Student: The target is PhnN, a ribose 1,5-bisphosphate phosphokinase from Hyphomicrobiales, and the site is a mostly helical patch on its surface.

The target sequence is: MGKGVLVAVVGPSGVGKDTLIGHARAALAEEDGFVFVRRLVTRGENAFEDHDTLDEAAFAEGVESGRFPVSWRAHGLGYALPAATLDAIAAGAVVICNFSRGAIAAARERFPAVRVVAISAPDAILAARLIARGRETEQGVAARLAREAICAREIDPDLTIVNDRPIEQSGGELVAYLRSLRG

The starting minibinder is: SRPDKLIDAYIDELVNEVSKGELTKKQEKALQKELRKLFDKFNILPEEEIINRAKALFEKYLGYELSKKQFSIVAKVVKLILEMMKYFAAHQ

Modelled complex:
């Protein structure tokens, strides 16, 4: 196998990135050469059922020691790719991970091949999904999404998937793209 | 209603981001009301016209012409608001 590739899946809060990634993971479960990586995330004391969390001290130490191939901060949290990502890339795998747009440049410096898949949806759908989760008020959702619009970075993605359709359609686009990277 | 509350919340954020505390609370409420009235014309006026009128409203209350940075904020957030209003009108 040639060089592996990192597929960075990006998109705004509430767009359904993890749902689409989960769909692709299930669809490709019996196919070799795909590695689905969960990013490491810092969380407060109230984090539950998250096998991929670490505290702020462990994050800081990992960044200082160079243990993470890529790390970044977004939304007041620290994020990192686990070290095993490098091994999967070296083995020629297509590696898929939920990513922040701000981390793309760092990823390109660290990995020989990076592909960017941007997930989008109409803003009203994003807001509705966030409010339906019940964790944020209308004011909180507006503050977050307006700020994201004001601070949006221009991205030139390799693929854009509009996630305002049934999961089979949006997820099918992601699966087809990932398969194309193997061949 | 939830759509109205959400739209008003975005207008609040727009005013906060552009005026950065330069307006009194009374001025902010007046501006928010005028902006809402303007945005309710989303199905009558083209987007660019609404953005330009929003710019003019901010300039009226602030007493000076918006910087390029301020106008960029107006354009981005107004576009977001109008897309939401169109969506809610189409889906009740």
């Amino acid at each position: 196998m040639g060089k592996g590739v990192l597929v960075a899946v990006v998109g705004p809060s509430g767009v359904g990135k993890d749902t689409l990634i989960g769909h692709a993971r299930a669809a490709l479960a019996e196919e070799d050469g795909f590695v689905f990586v969960r990013r490491l995330v810092t969380r407060g004391e109230n984090a539950f059922e998250d096998h991929d969390t670490l505290d702020e001290a462990a994050f800081a130490e990992g960044v200082e020691s160079g243990r993470f191939p890529v790390s970044w901060r977004a939304h007041g949290l620290g994020y990192a790719l686990p070290a095993a990502t490098l091994d999967a890339i070296a083995a020629g795998a297509v590696v898929i991970c939920n990513f922040s747009r701000g981390a793309i440049a760092a990823a390109r410096e660290r990995f020989p091949a990076v592909r960017v898949v941007a997930i989008s949806a109409p803003d009203a759908i994003l807001a509705a999904r966030l409010i339906a989760r019940g964790r944020e008020t209308e004011q909180g959702v507006a503050a977050r999404l307006a700020r994201e619009a004001i601070c949006a970075r221009e991205i030139d993605p390799d693929l854009t998937i509009v996630n305002d359709r049934p999961i089979e359609q949006s997820g099918g686009e992601l699966v087809a793209y990932l398969r194309s990277l193997r061949g | 209603s939830r759509p109205d509350k959400l739209i008003d919340a975005y207008i609040d954020e727009l005013v906060n981001e552009v005026s950065k505390g330069e307006l009194t609370k009374k001025q902010e409420k007046a501006l928010q009301k005028e902006l809402r009235k303007l945005f309710d014309k989303f199905n009558i006026l083209p987007e660019e016209e609404i953005i330009n009128r929003a710019k003019a409203l901010f300039e009226k209350y602030l007493g000076y012409e918006l910087s390029k940075k301020q106008f960029s904020i107006v354009a981005k957030v107004v576009k977001l608001i109008l897309e939401m209003m169109k969506y809610f009108a189409a889906h009740q």

How do they meet?

Tutor: Every structure and outcome here is computed, not measured in an assay. Binder helices 1 and 4 lie against target residues between Pro122 and Ile150, an alanine-rich surface with charges at Asp123, Glu138 and Arg147. The binder has 92 residues, so any higher number belongs to the target.

Student: In the binder, Arg2 grazes Glu138, and Tyr87 rests on Ala124 and Ile125. Would the R2K, Y87F mutant hurt its grip?

Tutor: No, binding should hold steady in the prediction, so the start remains the best design so far. Lys2 has no stable contact, while Phe87 keeps both partners and adds Pro122. The ring probably does this job without needing the hydroxyl.

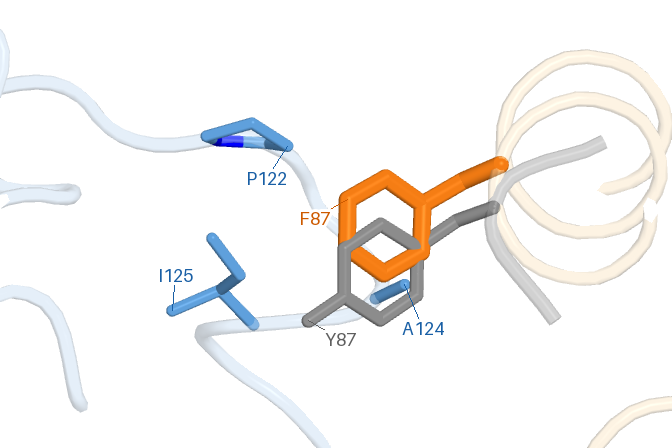
Y87F beside target Pro122, Ala124 and Ile125, with the old side chain gray, the new one orange and target residues blue. Here and below, any dashes link polar atoms that lie close in one sampled model; the text goes by what most predictions agree on, which may be fewer bonds.

Student: Lys5 lies against Glu138, and Leu80 against Asp123. True or false: K5R with L80I changes binding very little.

Tutor: False; predicted binding improves, and this becomes the best design so far. Arg5 forms a salt bridge with Glu138, which Arg2 now also contacts. Ile80 stays against Asp123, joined by Met84. The new charge pairing may explain the gain, but either replacement could contribute.

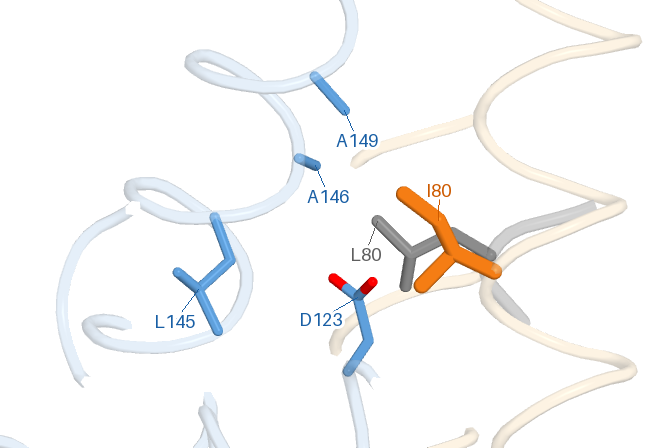
L80I with target Asp123, Leu145, Ala146 and Ala149.

Student: Glu83 has no stable contact here, and Met84 covers Asp123 and Ala124. Would the E83K, M84S mutant be preferred over the best design so far?

Tutor: No, it is predicted to bind far worse. Lys83 finds no partner, and Ser84 hydrogen-bonds to Asp123 but leaves Ala124. A small polar group may be a poor substitute for methionine's broad packing surface.

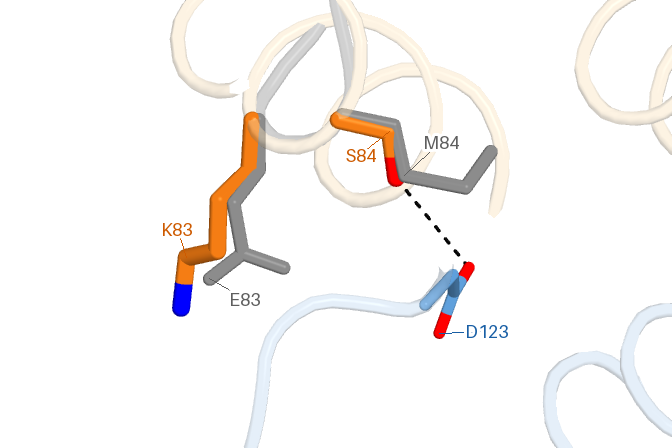
M84S and E83K near target Asp123, with the old binder overlaid on the new pose.

Student: Asp12 just brushes Gln139, and Ala75 has no lasting target contact. Which way does binding move with D12E and A75I?

Tutor: Upward: predicted binding improves, and both replacements carry forward. Glu12 settles against Gln139, plausibly because it is one carbon longer. Ile75 still has no lasting contact, so any contribution from it would probably be indirect.

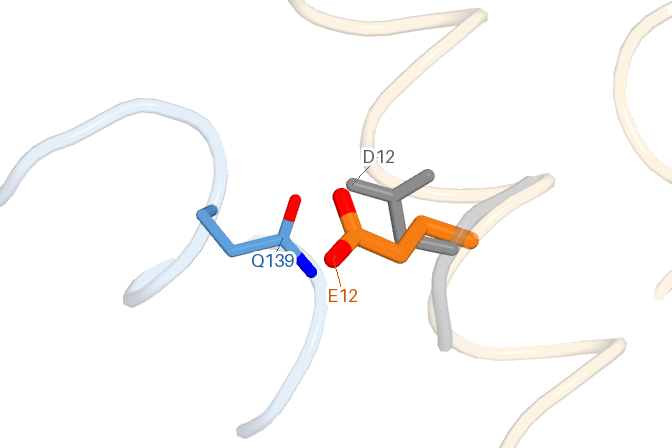
D12E beside target Gln139.

Student: Arg2 now touches Ile131 and forms a salt bridge with Glu138, while Tyr87 covers Pro122, Ala124 and Ile125. Would R2D with Y87N hurt the grip?

Tutor: Yes, predicted binding weakens greatly, and the binder cannot be placed reliably. That leaves no new contacts to inspect, but Asp2 could repel Glu138, and asparagine lacks a ring to cover the nonpolar patch.

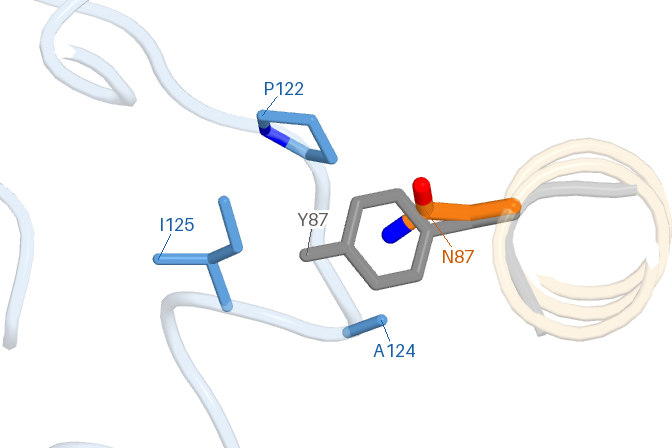
Y87N overlaid on the earlier design's pose, with target Pro122, Ala124 and Ile125.

Student: Tyr10 hydrogen-bonds to Asp123 and lies over Ala142 and Ala146, and Arg2 pairs with Glu138. True or false: R2A with Y10I makes little difference.

Tutor: False; modelled binding deteriorates sharply. Ala2 hardly reaches Glu138, and Ile10 keeps only Ala142. Neighbouring contacts shift too, with Leu6 leaving Ala127 and Glu12 leaving Gln139. Losing the salt bridge and tyrosine's reach together is the likely cost.

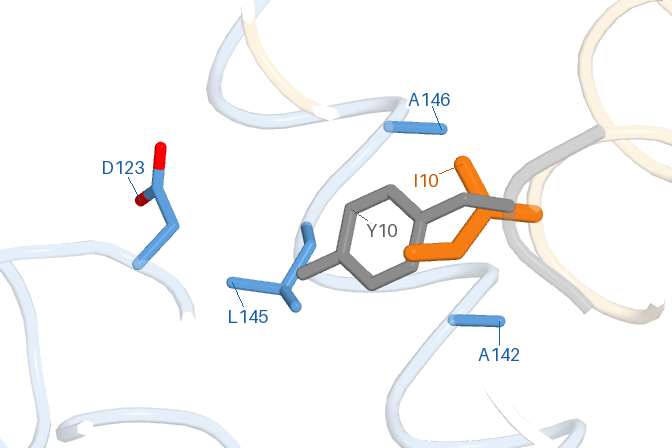
Y10I with target Asp123, Ala142, Leu145 and Ala146.

Student: Glu12 meets Gln139, and Ile80 meets Asp123. Would the E12D, I80L mutant be the better choice?

Tutor: No, the best design so far is predicted to bind better. Asp12 only skims Gln139. Leu80 still meets Asp123, but Tyr10 loses its hydrogen bond there and picks up Leu145. Both replacements restore starting residues, suggesting that Glu12, Ile80 or both are useful.

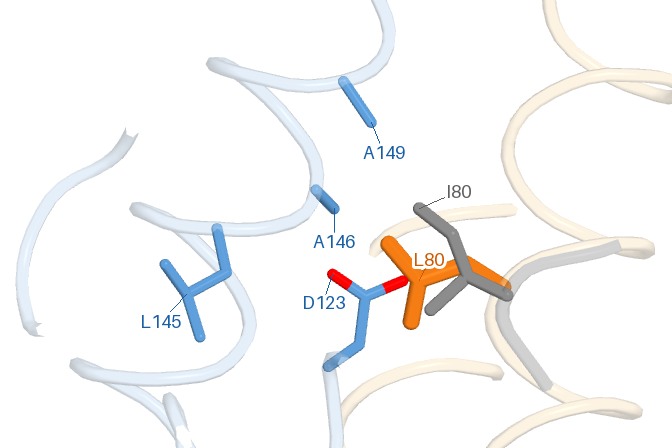
I80L with target Asp123, Leu145, Ala146 and Ala149.

Student: Tyr10 spans Asp123, Ala142 and Ala146, while Met84 touches Asp123 and Ala124. In which direction do Y10L and M84L take binding?

Tutor: Downward: computed binding deteriorates. Leu10 retains only Ala142 and Leu84 only Ala124, while helix 1 rearranges its contacts around Gln139. Leucine is suitably nonpolar, but seems to lack the reach of the residues it replaces.

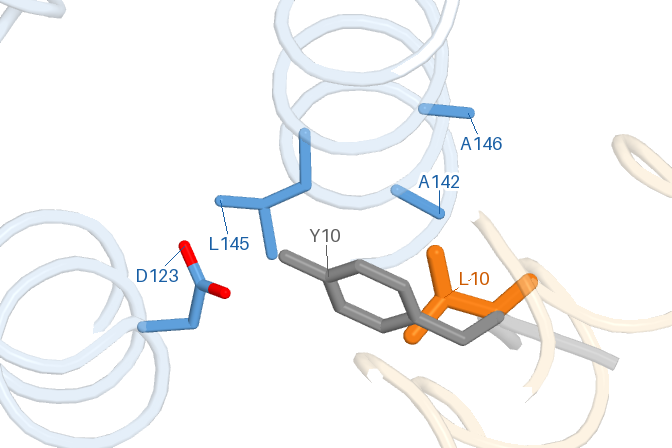
Y10L with target Asp123, Ala142, Leu145 and Ala146.

Student: Lys76 leans on Ile150 and hydrogen-bonds to its backbone, and Met84 sits on Asp123 and Ala124. Would K76L with M84F loosen the hold?

Tutor: Yes, predicted binding is far weaker, and the binder docks differently. Leu76 now meets Ala127 and Ala142, and Phe84 meets Ala146, Ala149 and Ile150. Leucine's side chain cannot make that hydrogen bond, and the bulky ring may not fit the earlier arrangement.

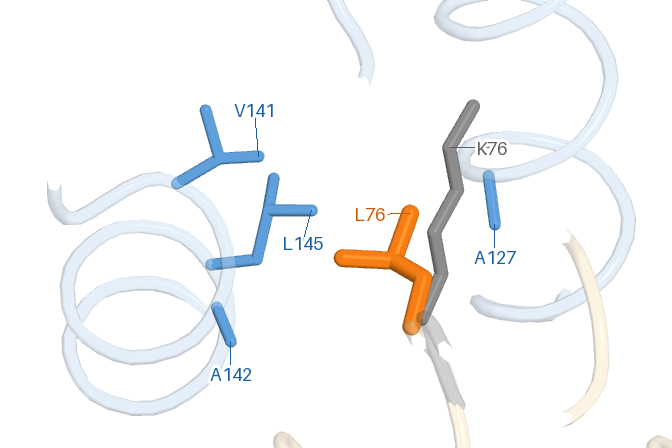
K76L with target Ala127, Val141, Ala142 and Leu145, the old binder overlaid on the new pose.

Student: Val77 touches Ile150, and Phe88 touches Ala124. True or false: V77I with F88L leaves binding much as it is.

Tutor: False; binding is predicted to deteriorate. Leu88 keeps Ala124 and Ile77 adds Ala146, but Tyr10 loses both Ala146 and its hydrogen bond to Asp123. The larger Ile77 may crowd the tyrosine, though losing the Phe88 ring could also matter.

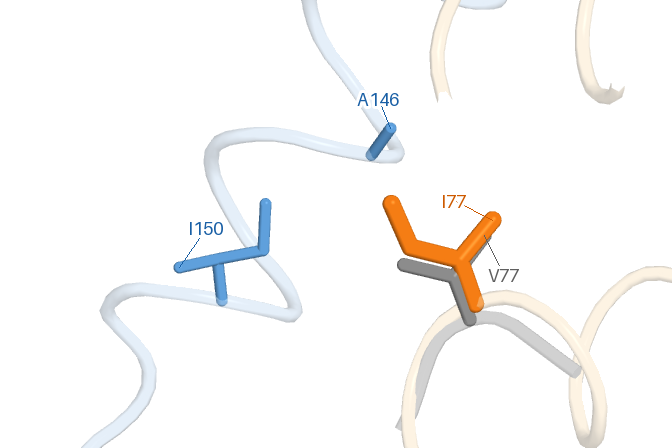
V77I beside target Ala146 and Ile150.

Student: Tyr10 and Met84 both reach Asp123 and nearby target alanines. Would the Y10R, M84V mutant engage the target better?

Tutor: No, the best design so far is far ahead in predicted binding, and the mutant finds no dependable binding position. Arginine may bring too much charge onto the alanines, while valine is shorter than methionine and less suited to a helix.

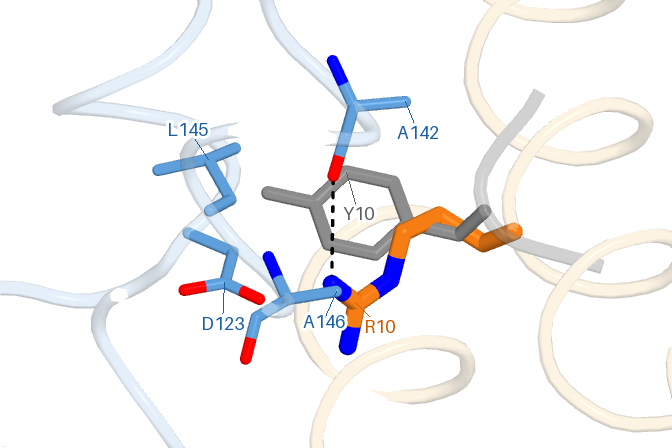
Y10R with target Asp123, Ala142, Leu145 and Ala146.

Student: Glu12 rests against Gln139, and Phe88 against Ala124. Which way does binding go with E12H and F88L?

Tutor: Steeply downward, by prediction. His12 and Leu88 keep only glancing contact with those partners, so both helices may lose support. F88L fares worse here than alongside V77I, which hints at a cost from His12 without isolating it.

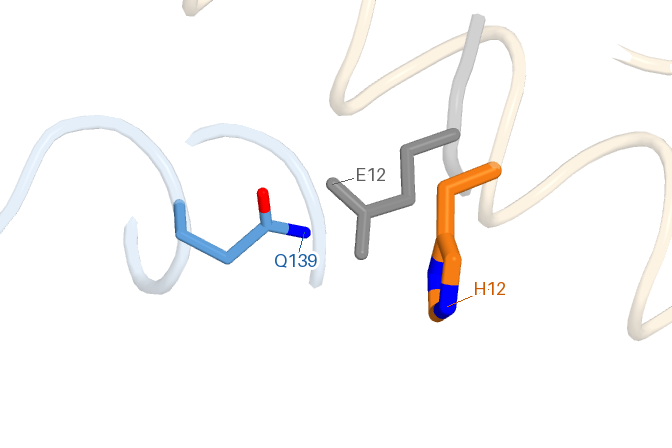
E12H beside target Gln139.

Student: Glu13 lies over Ala143 and Ala146 and forms a salt bridge with Arg147. Glu83 sits near Asp123, which is also negative. Would E13F with E83R hurt the grip?

Tutor: No, it is predicted to improve it, making this the best design so far. Phe13 spreads across Ala143, Ala146, Arg147 and Ile150, and Arg83 forms a salt bridge with Asp123. Broader packing and attraction in place of repulsion together seem to outweigh the losses: the old salt bridge, hydrogen bonds from Tyr10 to Asp123 and from the Ala9 backbone to Gln139, and Glu12's contact with Gln139.

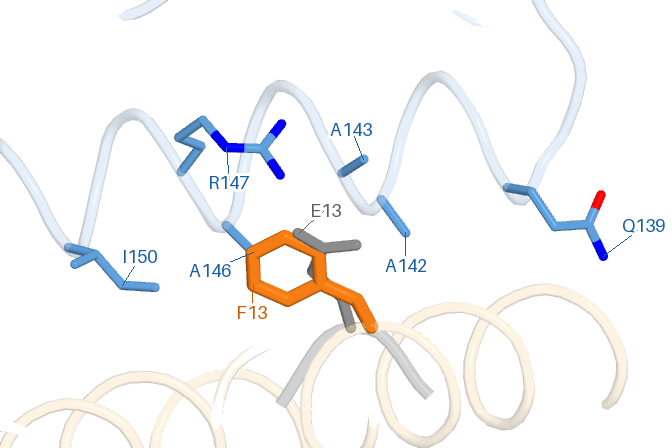
E13F with target Ala143, Ala146, Arg147 and Ile150.

Student: Tyr10 now rests on Ala142 and Ala146, and Lys69 has no regular target partner. True or false: Y10L with K69Y changes binding very little.

Tutor: False; expected binding declines. Leu10 loses Ala146, and Tyr69 only grazes Ile150. Tyr10's hydrogen bond is already absent from the best design so far, so its ring may be valuable for coverage alone.

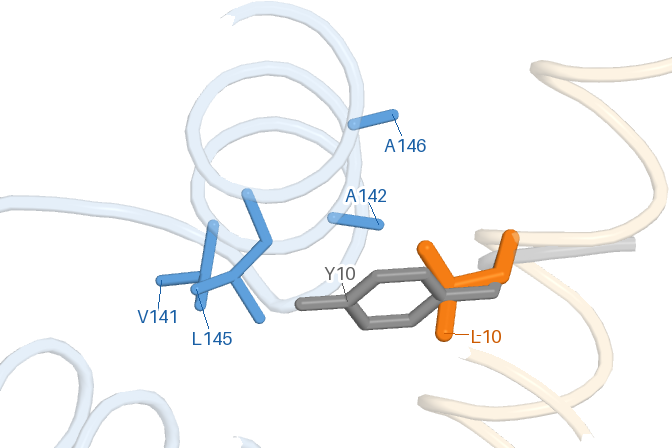
Y10L with target Val141, Ala142, Leu145 and Ala146.

Student: Leu6 contacts Ala127 and Glu138, and Val77 contacts Ile150. Would the L6E, V77G mutant be preferred?

Tutor: No, its predicted binding is far worse, with no trustworthy placement on the target. Glu6 would put a negative charge beside Glu138, while glycine removes the side chain facing Ile150 and may destabilize helix 4.

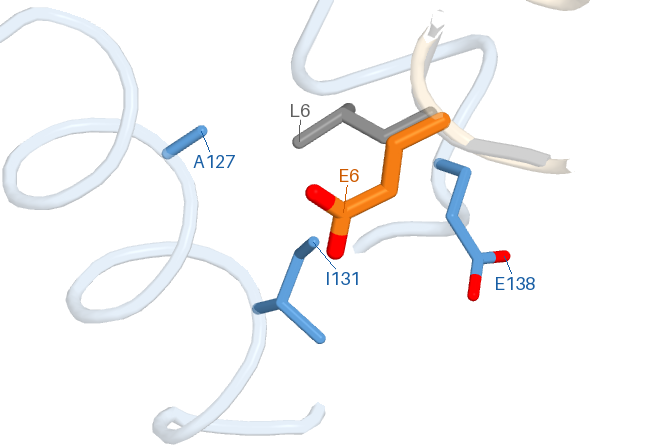
L6E overlaid on the earlier design's pose, with target Ala127, Ile131 and Glu138.

Student: Tyr10 covers Ala142 and Ala146, and Glu17 forms a salt bridge with Arg147. What is the direction of any change with Y10H and E17G?

Tutor: Downward: modelled binding weakens. His10 keeps only Ala142, and Gly17 has no stable contact. The smaller ring, the missing salt bridge and glycine's flexibility could each contribute.

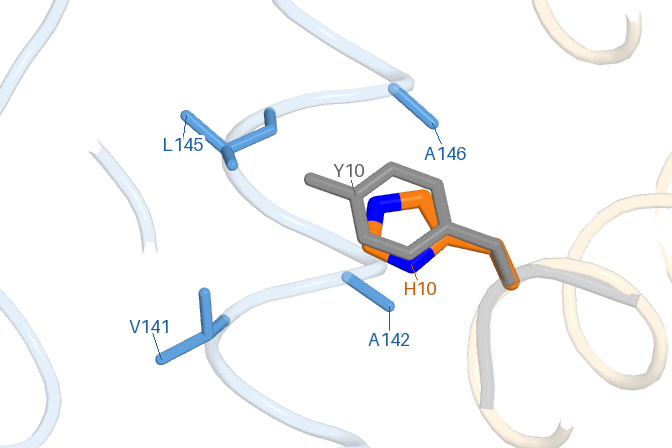
Y10H with target Val141, Ala142, Leu145 and Ala146.

Student: Val77 sits against Ile150, and Arg83 pairs with Asp123. Would V77F with R83H weaken the hold?

Tutor: Yes, severely in the prediction, and no reliable arrangement of the complex emerges. Phenylalanine may be too large for valine's space, and the shorter, mostly neutral histidine is unlikely to preserve the salt bridge.

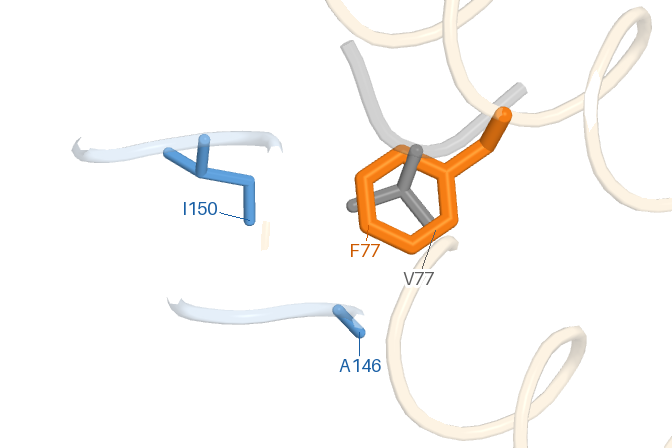
V77F beside target Ala146 and Ile150.

Student: Ile80 touches Asp123, and Arg83 forms a salt bridge with it. True or false: I80L with R83K hardly alters binding.

Tutor: False; predicted binding deteriorates. Lys83 keeps the salt bridge, but Leu80 only brushes Asp123, Leu145, Ala146 and Ala149. Isoleucine may fit better, in line with the other mutants at position 80, though a cost from lysine cannot be excluded.

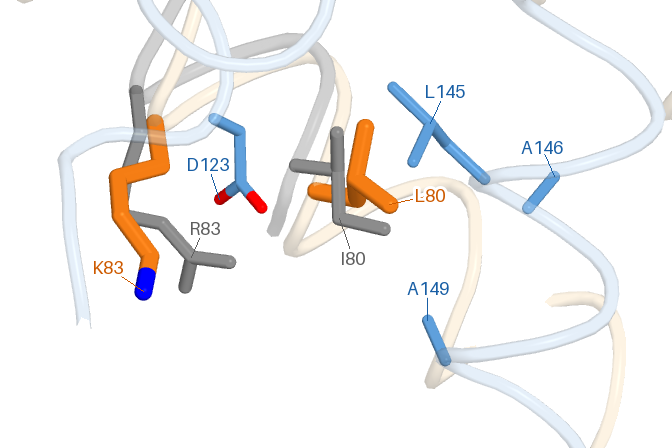
I80L and R83K with target Asp123, Leu145, Ala146 and Ala149.

Student: Which design is best overall?

Tutor: The one carrying K5R, D12E, E13F, A75I, L80I and E83R. It is predicted to bind far better than the start, and its interface is modelled with confidence.

Its sequence is: SRPDRLIDAYIEFLVNEVSKGELTKKQEKALQKELRKLFDKFNILPEEEIINRAKALFEKYLGYELSKKQFSIVIKVVKIILRMMKYFAAHQ

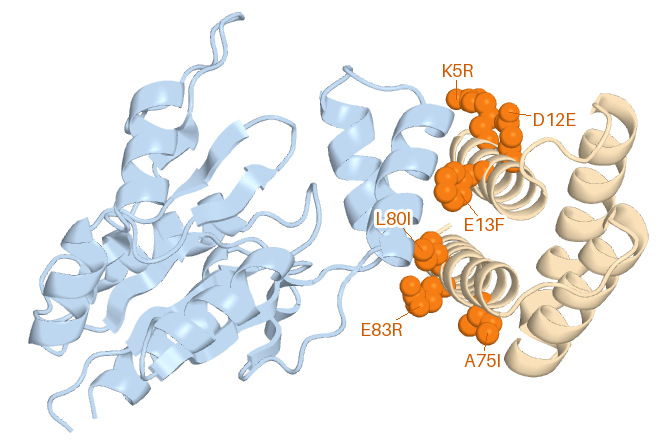
The whole final complex, with the target pale blue, the binder pale orange and side chains that differ from the start as orange spheres.

Student: What does this target want from a binder?

Tutor: The replacements come in pairs, so individual roles are inferred. The predictions favor nonpolar coverage flanked by complementary charges: binder Arg2 and Arg5 at target Glu138, Arg83 at Asp123, and Glu17 at Arg147.

Rings suit the alanine-rich surfaces, with Tyr10 over Ala142 and Ala146, Phe13 stretching from Ala143 to Ile150, and Tyr87 and Phe88 around Ala124. Phenylalanine also seems acceptable at 87. Elsewhere the predictions favor a particular size and shape: Leu6 against Ala127, a compact Val77 against Ile150, Ile80 and the long Met84 beside Asp123, and Lys76 to hydrogen-bond with the Ile150 backbone.

They disfavor acidic side chains facing Glu138 or Asp123, replacing Tyr10, extra bulk at 77, smaller side chains at 84, 87 or 88, and glycine in the contacting helices.